The target is an HD domain-containing protein from Amedibacillus dolichus.

Target sequence: MDRLEYIRIQVDTIIDRIQDPMIRRLAYTHTYGVSSNAALLATLRHIDYELACIGAMLHDLSIYAENHPHRTHAQRSAQLAKELLAASGLFCDHEIQQITLAIANHSNKLAHGNDSLSELLKDADTLEHYLYNPNIKCSPNESHRLYTILKELKKNK

Starting minibinder sequence: SDNISLDEIERRIGTNDVKVLERLLTILVNKFEATQDEDEYVRIVKLVQKASKRVRELDPGNTFSVLVLYYVMPPPH

A model of the two together, with the target as the first chain:
Amino acid sequence: MDRLEYIRIQVDTIIDRIQDPMIRRLAYTHTYGVSSNAALLATLRHIDYELACIGAMLHDLSIYAENHPHRTHAQRSAQLAKELLAASGLFCDHEIQQITLAIANHSNKLAHGNDSLSELLKDADTLEHYLYNPNIKCSPNESHRLYTILKELKKNK
Amino acid sequence: SDNISLDEIERRIGTNDVKVLERLLTILVNKFEATQDEDEYVRIVKLVQKASKRVRELDPGNTFSVLVLYYVMPPPH
Repeated sequence: MDRLEYIRIQVDTIIDRIQDPMIRRLAYTHTYGVSSNAALLATLRHIDYELACIGAMLHDLSIYAENHPHRTHAQRSAQLAKELLAASGLFCDHEIQQITLAIANHSNKLAHGNDSLSELLKDADTLEHYLYNPNIKCSPNESHRLYTILKELKKNK
Repeated sequence: SDNISLDEIERRIGTNDVKVLERLLTILVNKFEATQDEDEYVRIVKLVQKASKRVRELDPGNTFSVLVLYYVMPPPH
């Protein structure tokens, strides 16, 4: 069983329920974009790419599943991710804890020094915001993090 | 202006004037960046969805409305 593809199928089902085709498009674009960035960063940093990509697929889930944009979406998405991962029977408790912690932390872009999976997910998310709209002003909340990511990517040429 | 209320913004979304809707979206982004209140945050994002949908109905090629929607939906914070 490919666990990442299994999670993609579950997330696709949730996103497919979104009625507004533009919101559905942005949900797919952002979710898969963050997952691709997570794969890249996990490879560069020698972090488990499967857990990184799965965390990315699930990181904003409450926004799409609940049709309600919460300021606390990271914590709500972490709770939904925990339920989905546990119900699958494919993940051990430690893996579920690592993924859900990263999701719970991901919106706090100003904090540094969280565990490596949490910091990776924040970076993947920030990078996706930039790559989708590189000509639009970066949020002040993310600007320092983005600068650091871009310097890292230049060093790995 | 930035002091226009969310109630007034919501009333103006019914306009047929795309330029008015674009100004409302700009004001909403400024309020989105400034807000510290959960209920206000939720309302701002929902108003962006509503205004951007209205723009797409009136002007299907409008790129600004899509970019504003993308800015607030996968939130930077």

All structures and binding effects described here are computed by a model, not measured.

Y70->N, in helix 4 of the binder, is predicted to destabilize the complex. The tyrosine lies against target L26, H30 and Y132 and hydrogen bonds to E128. Asparagine still reaches L26 and Y132 but loses the other partners, probably because it is too short to fill the same space. The starting design remains the template, the best design so far, on which each variant is built and against which it is judged.

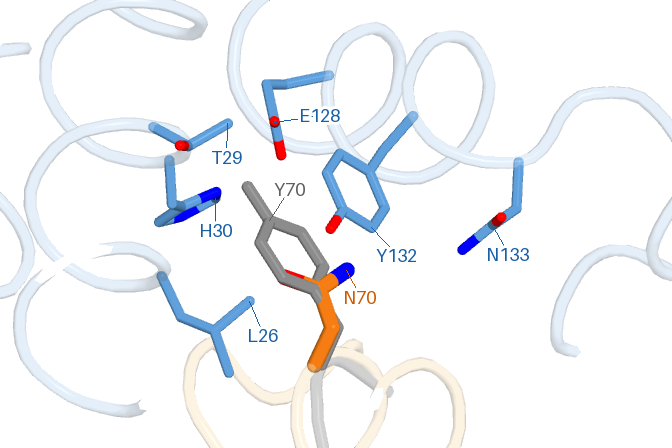
Y70->N near target L26, H30, E128 and Y132, with the old side chain in gray, the new one in orange and target residues in blue. Each close-up shows one of several predicted models, with close polar atoms joined by dashes; some don't hold up in repeat predictions, and the text doesn't count them.

With Y71->I, also in helix 4, the variant is expected to be a weaker binder. The tyrosine only grazes target K137 and S139, and isoleucine makes no lasting contact. Other losses appear elsewhere: binder Y70 leaves target H30, and the hydrogen bonds from binder E38 to target H70 and from the binder's P76 backbone to target N141 disappear. Y71 may help position the residues that form the interface.

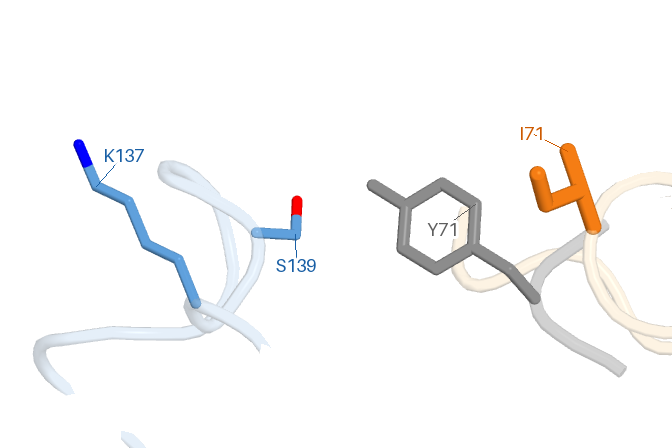
Y71->I beside target K137 and S139.

In helix 2, E33->Y is predicted to make the complex less stable. The glutamate sits at the fringe of the interface, brushing target S139 and P140, and the larger tyrosine finds no steady partner. Binder L69 and Y70 also lose their contacts with target L26 and H30, respectively, so the cost seems to be indirect.

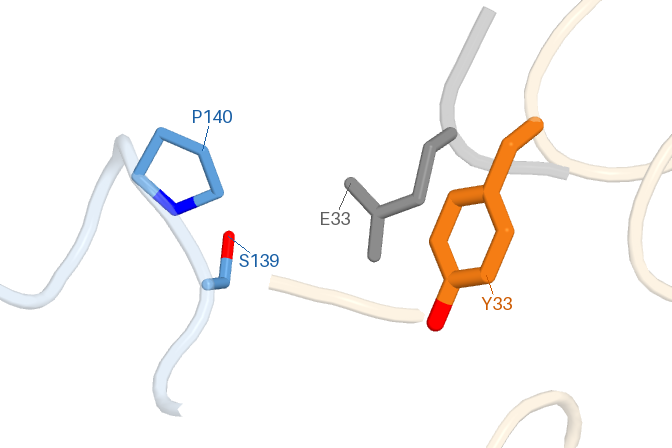
E33->Y beside target S139 and P140.

The helix 3 mutation E38->R is predicted to destabilize the complex severely. The glutamate rests against target H70 and R71, hydrogen bonding to the histidine and to the arginine's backbone. With arginine in its place, the model cannot settle on a reliable binding arrangement. A likely reason is that the mutation removes a hydrogen bond acceptor and brings a positive charge up to target R71.

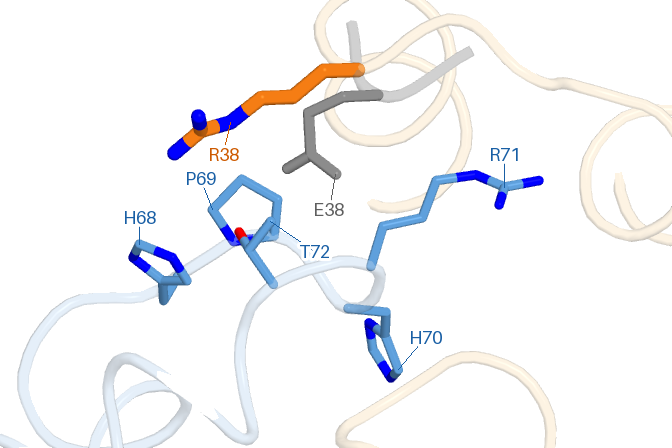
E38->R at the target segment from H68 to T72.

Further along helix 3, K46->Q gives what is expected to be a stronger binder. The lysine hardly reaches target H68 and P69, whereas glutamine settles against H68. Around it, binder V42 gains contact with target H70, binder M73 meets target H68, and binder Q49 hydrogen bonds to the backbone of target N67. A shorter, neutral side chain may let the helix sit more snugly on this histidine-rich loop. The variant becomes the template.

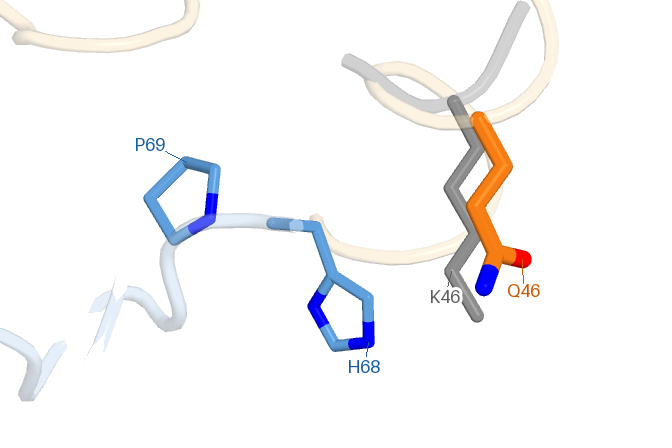
K46->Q next to target H68 and P69.

Y70->F, in helix 4, is expected to make a much weaker binder. Phenylalanine keeps the ring that lies against target L26, H30 and Y132, but lacks the hydroxyl that bonds to E128, and no dependable pose emerges. A ring alone appears insufficient in this partly polar site. The contacts do not explain why this small change fares worse than asparagine, which also loses the E128 bond.

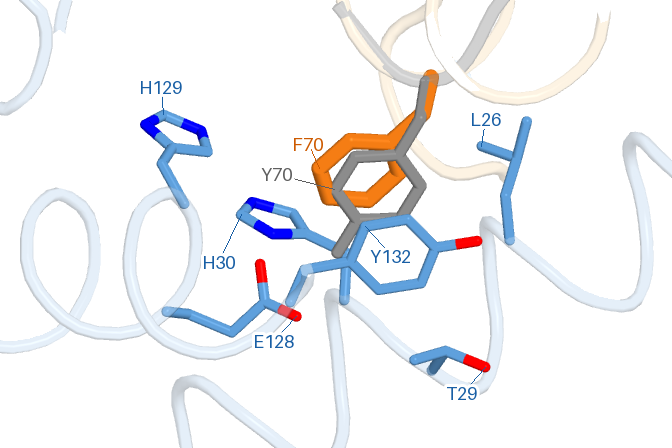
Y70->F laid onto the earlier design's pose, near target L26, H30, E128 and Y132.

L67->Q, in the same helix, is predicted to stabilize the complex. Leucine touches target N133 and I136, and glutamine keeps only I136. No new contact accounts for the gain, though a polar side chain may be more comfortable if this position is partly exposed to water. The template now carries both Q46 and Q67.

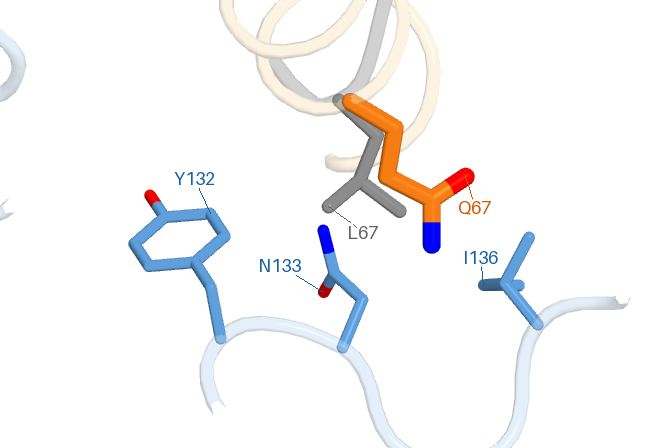
L67->Q near target Y132, N133 and I136.

A large loss of stability is predicted for R56->K, in helix 3. The arginine forms a salt bridge with target D20 and lies against M22. Lysine keeps the positive charge, yet the model can no longer place the binder with confidence. Arginine's longer reach and flat guanidinium group probably matter here, since they let one side chain pair with a carboxylate while covering a hydrophobic neighbor.

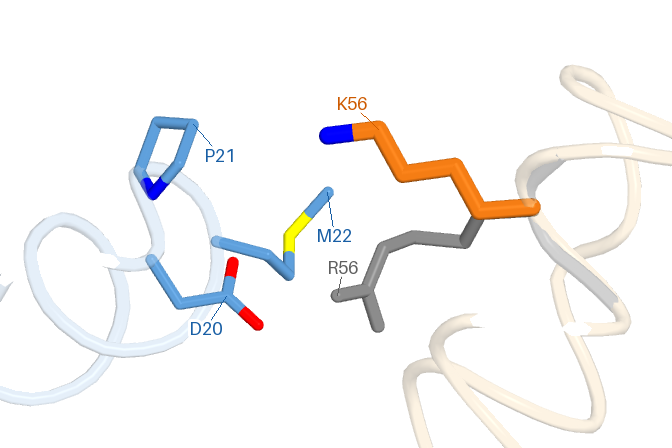
R56->K laid onto the earlier design's pose, beside target D20 and M22.

P76->L, in the binder's C-terminal loop, is predicted to destabilize the complex greatly. The proline nestles against target S139 and E142, and its backbone hydrogen bonds to N141. Leucine gives all this up and merely skims target H129. Binder Q46, Q49 and Q67 lose contacts too. Proline restricts the backbone, and that stiffness may be what keeps the tail in place.

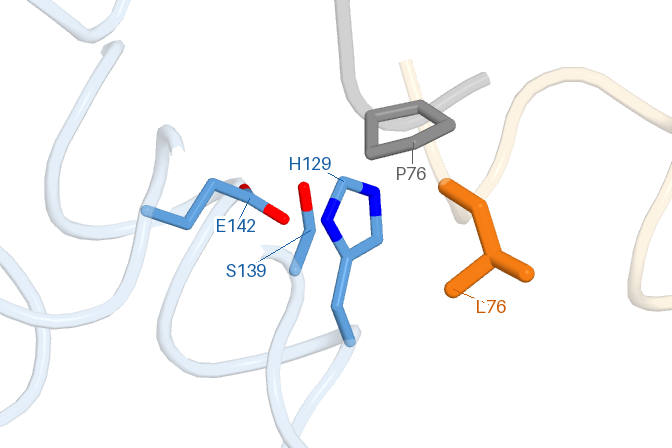
P76->L near target H129, S139 and E142.

Two loop mutations come together in Q36->K and P74->F, and the variant is expected to be a stronger binder. Binder residue 36 only brushes target R71, before and after. At binder position 74, proline touches target H30, while phenylalanine extends to L26, I63 and Y64 as well and keeps the backbone hydrogen bond to H129. An aromatic ring plausibly suits this largely hydrophobic patch, although neither mutation is tested alone.

The surrounding contacts also shift. Binder V45, V66 and Q67 gain target H68, L26 and N133, respectively, while binder Q46 leaves H68. The hydrogen bonds from binder Y70 to target E128 and from binder P76 to target N141 are lost, so neither appears indispensable. Both mutations pass into the template.

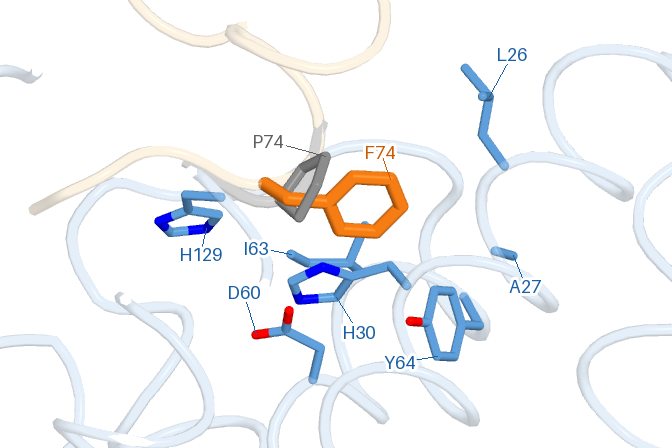
P74->F among target L26, H30, I63, Y64 and H129.

T35->D, in the loop before helix 3, leaves the predicted stability about the same. Aspartate retains the threonine's backbone hydrogen bond to target R71 and adds a salt bridge with that residue, while binder V45 loses target H68. Salt bridges on a surface often gain little, because both charges already interact well with water, and that may apply here. The template keeps T35.

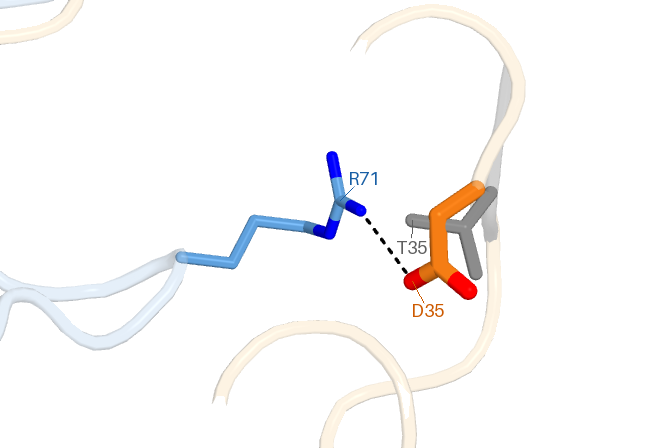
T35->D beside target R71.

A weaker binder is expected from P75->N, in the C-terminal loop. The proline rests on target P69, whereas asparagine contacts target H129 and hydrogen bonds to it. Binder P76 picks up target H73, but binder V45, Q67 and Y70 lose target H68, N133 and H30, respectively. The new bond apparently does not repay the lost packing and a more flexible tail.

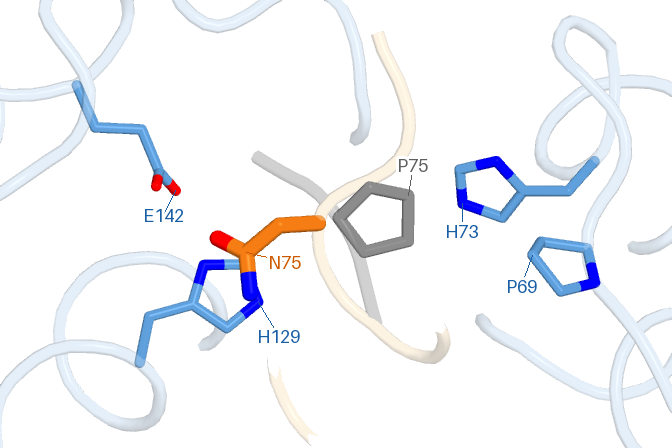
P75->N near target P69, H73 and H129.

Combining K53->E in helix 3 with Q67->E in helix 4 is predicted to make little difference to the complex. Binder K53 is only just within reach of target D20, and glutamate puts a like charge near that aspartate. Binder E67 touches target N133 and I136 just as the glutamine does. Both positions may tolerate an acid, or the effects may cancel. Neither mutation is kept.

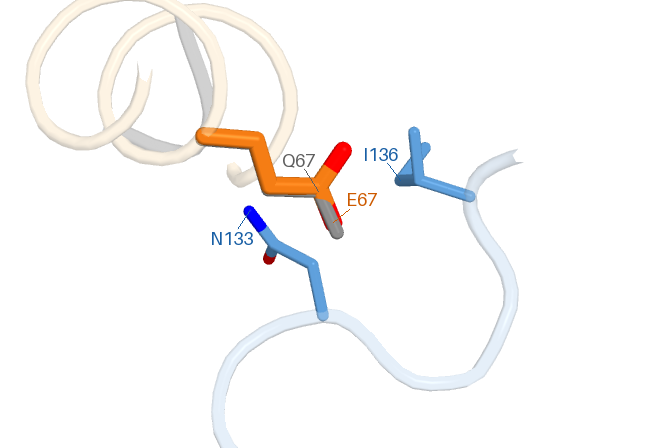
Q67->E beside target N133 and I136.

L69->Q, in helix 4, is predicted to destabilize the complex. Both side chains contact target I23 and L26, but glutamine sets a polar amide against these hydrocarbon groups, which is probably a poorer match. Although binder M73 gains target I23, binder E38, V45 and Q49 each lose a contact with the target loop from N67 to H70.

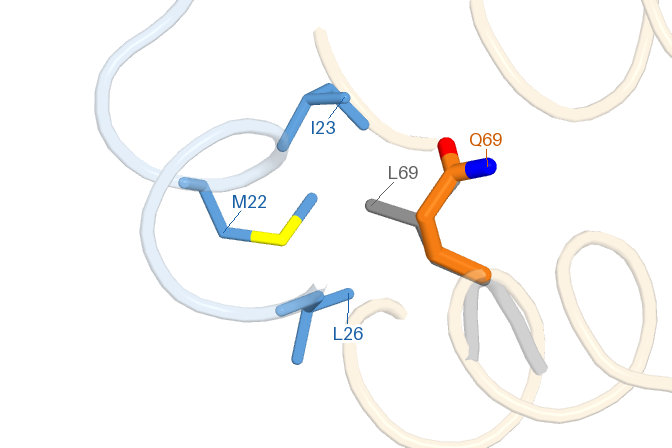
L69->Q against target M22, I23 and L26.

The variant with K36->D, in the loop before helix 3, is expected to bind about as well as the template. Lysine and aspartate alike make only glancing contact with target R71. Since even a charge reversal has so little effect, this side chain probably contributes little to the interface. K36 stays in the template.

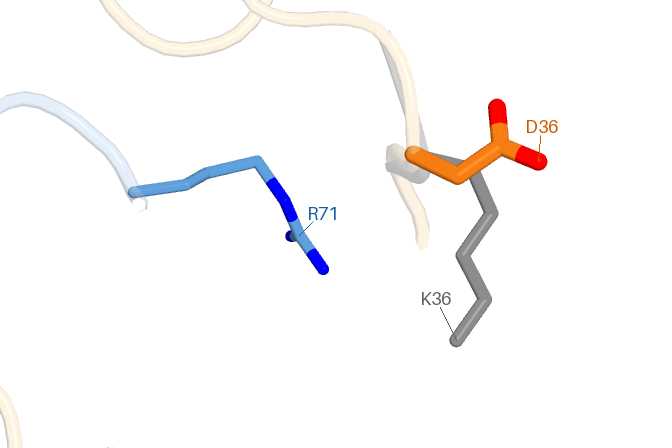
K36->D near target R71.

In helix 3, V45->L is expected to yield a weaker binder. Leucine contacts target H68 and P69, as valine does, but binder Y41, a helical turn away, loses its hold on P69. The fit against this loop may be close enough that a larger side chain displaces its neighbor.

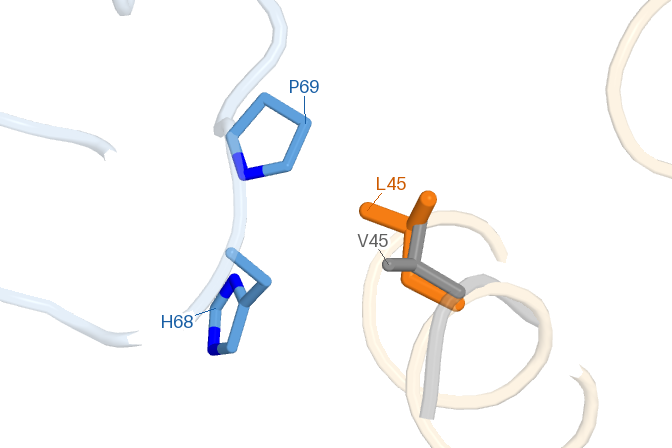
V45->L against target H68 and P69.

Together, M73->L at the end of helix 4 and F74->L just beyond it are predicted to destabilize the complex sharply. Binder residue 73 trades target H68 for I23. Binder L74 keeps target H30, Y64 and the backbone bond to H129, but loses L26 and I63. Binder V45, V66 and Y70 also lose packing, though Y70 regains its bond to target E128. Poorer filling of the hydrophobic patch is a reasonable explanation, but the two mutations cannot be separated.

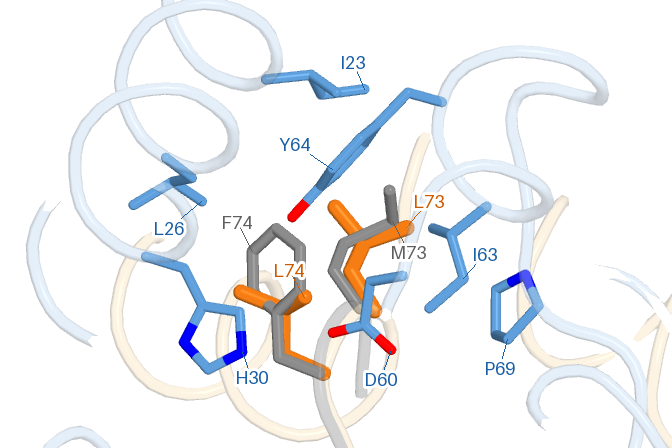
F74->L and M73->L near target I23, L26, H30, I63 and Y64.

The pair R23->K, in helix 2, and H77->P, at the C terminus, is predicted to lower the stability of the complex. Binder residue 23 has no steady target contact in either form. Binder H77 lightly touches target H73, S107 and N141, whereas proline lies against K109, N141 and E142 and forms a backbone hydrogen bond to N141. However, binder Q67 leaves target N133 and I136, and binder Y70 leaves H30. Gains at the tip may come at the expense of helix 4, though either mutation could be responsible.

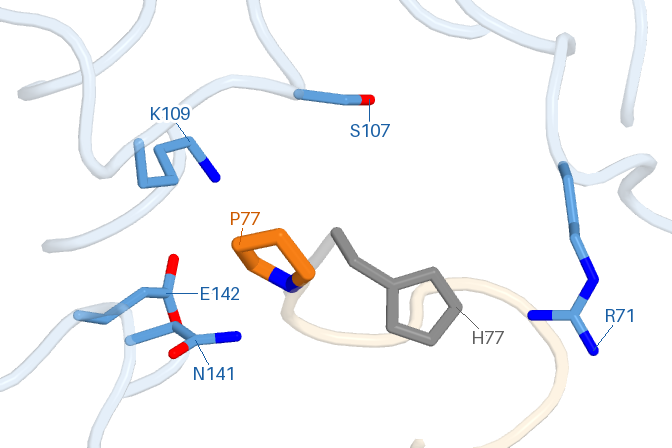
H77->P near target S107, K109, N141 and E142.

With Y41->A in helix 3 and Y70->H in helix 4, the variant is expected to be a far weaker binder. Binder Y41 spans target P69, H70 and R71, of which alanine retains only H70, and binder V42 and V45 both lose target H68. At binder position 70, histidine keeps target L26, H129 and Y132 and bonds to E128, but loses the tyrosine's packing and hydrogen bond with H30. Shrinking both side chains probably loosens both helices, and the share of each is unknown.

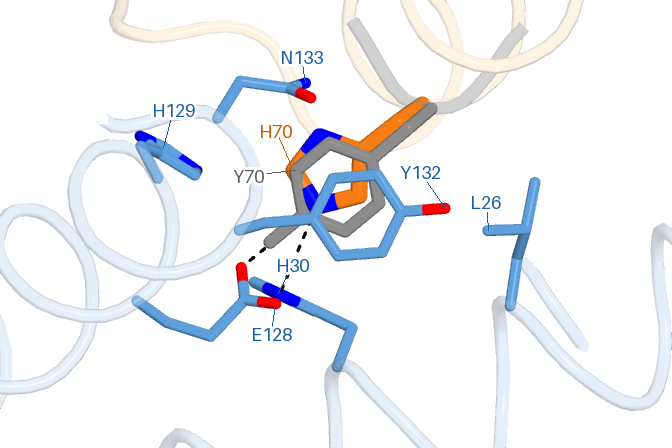
Y70->H near target L26, H30, E128, H129 and Y132.

The best design overall carries Q36->K, K46->Q, L67->Q and P74->F. It is expected to be a much stronger binder than the starting design, and its interface is modelled with confidence.

Final sequence: SDNISLDEIERRIGTNDVKVLERLLTILVNKFEATKDEDEYVRIVQLVQKASKRVRELDPGNTFSVQVLYYVMFPPH

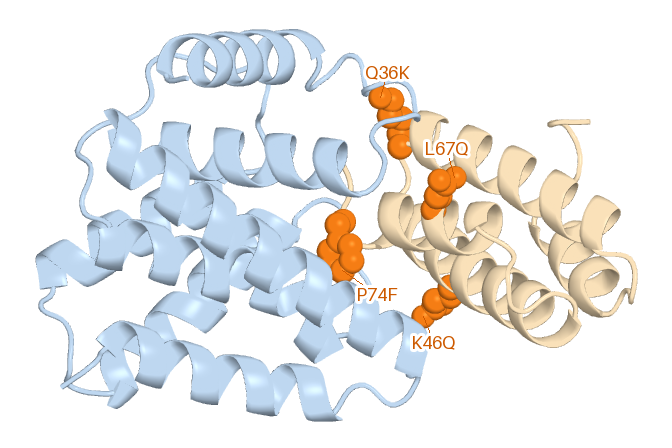
The final complex, with the target in pale blue, the binder in pale orange and the side chains that differ from the start as orange spheres.

On this target, the predictions favor a binder that covers the helical surface around I23, L26 and H30 while holding the loop from N67 to R71. The helical surface is best served by a hydrophobic leucine at binder position 69 and a tyrosine at 70, which combines ring packing with hydrogen bonding. Phenylalanine at 74 reaches on to target I63 and Y64, although its benefit is seen only in combination. At the end of that surface, target D20 and M22 are best met by arginine at binder position 56.

Against the target loop, the predictions favor binder glutamate at 38, a compact valine at 45 and a neutral glutamine at 46, with Y41 and Q49 adding contacts in the best design. Glutamine is preferred to leucine at binder position 67, and Y71, P75 and P76 are worth keeping, probably for the shape they support. Binder positions 35 and 36 tolerate aspartate without a predicted gain.

The changes to avoid are arginine at binder position 38, lysine at 56, tyrosine at 33, a polar side chain at 69, extra bulk at 45, and replacement of Y70 or the tail prolines at 75 and 76. An added hydrogen bond or salt bridge does not by itself predict a stronger binder, especially when packing is lost elsewhere.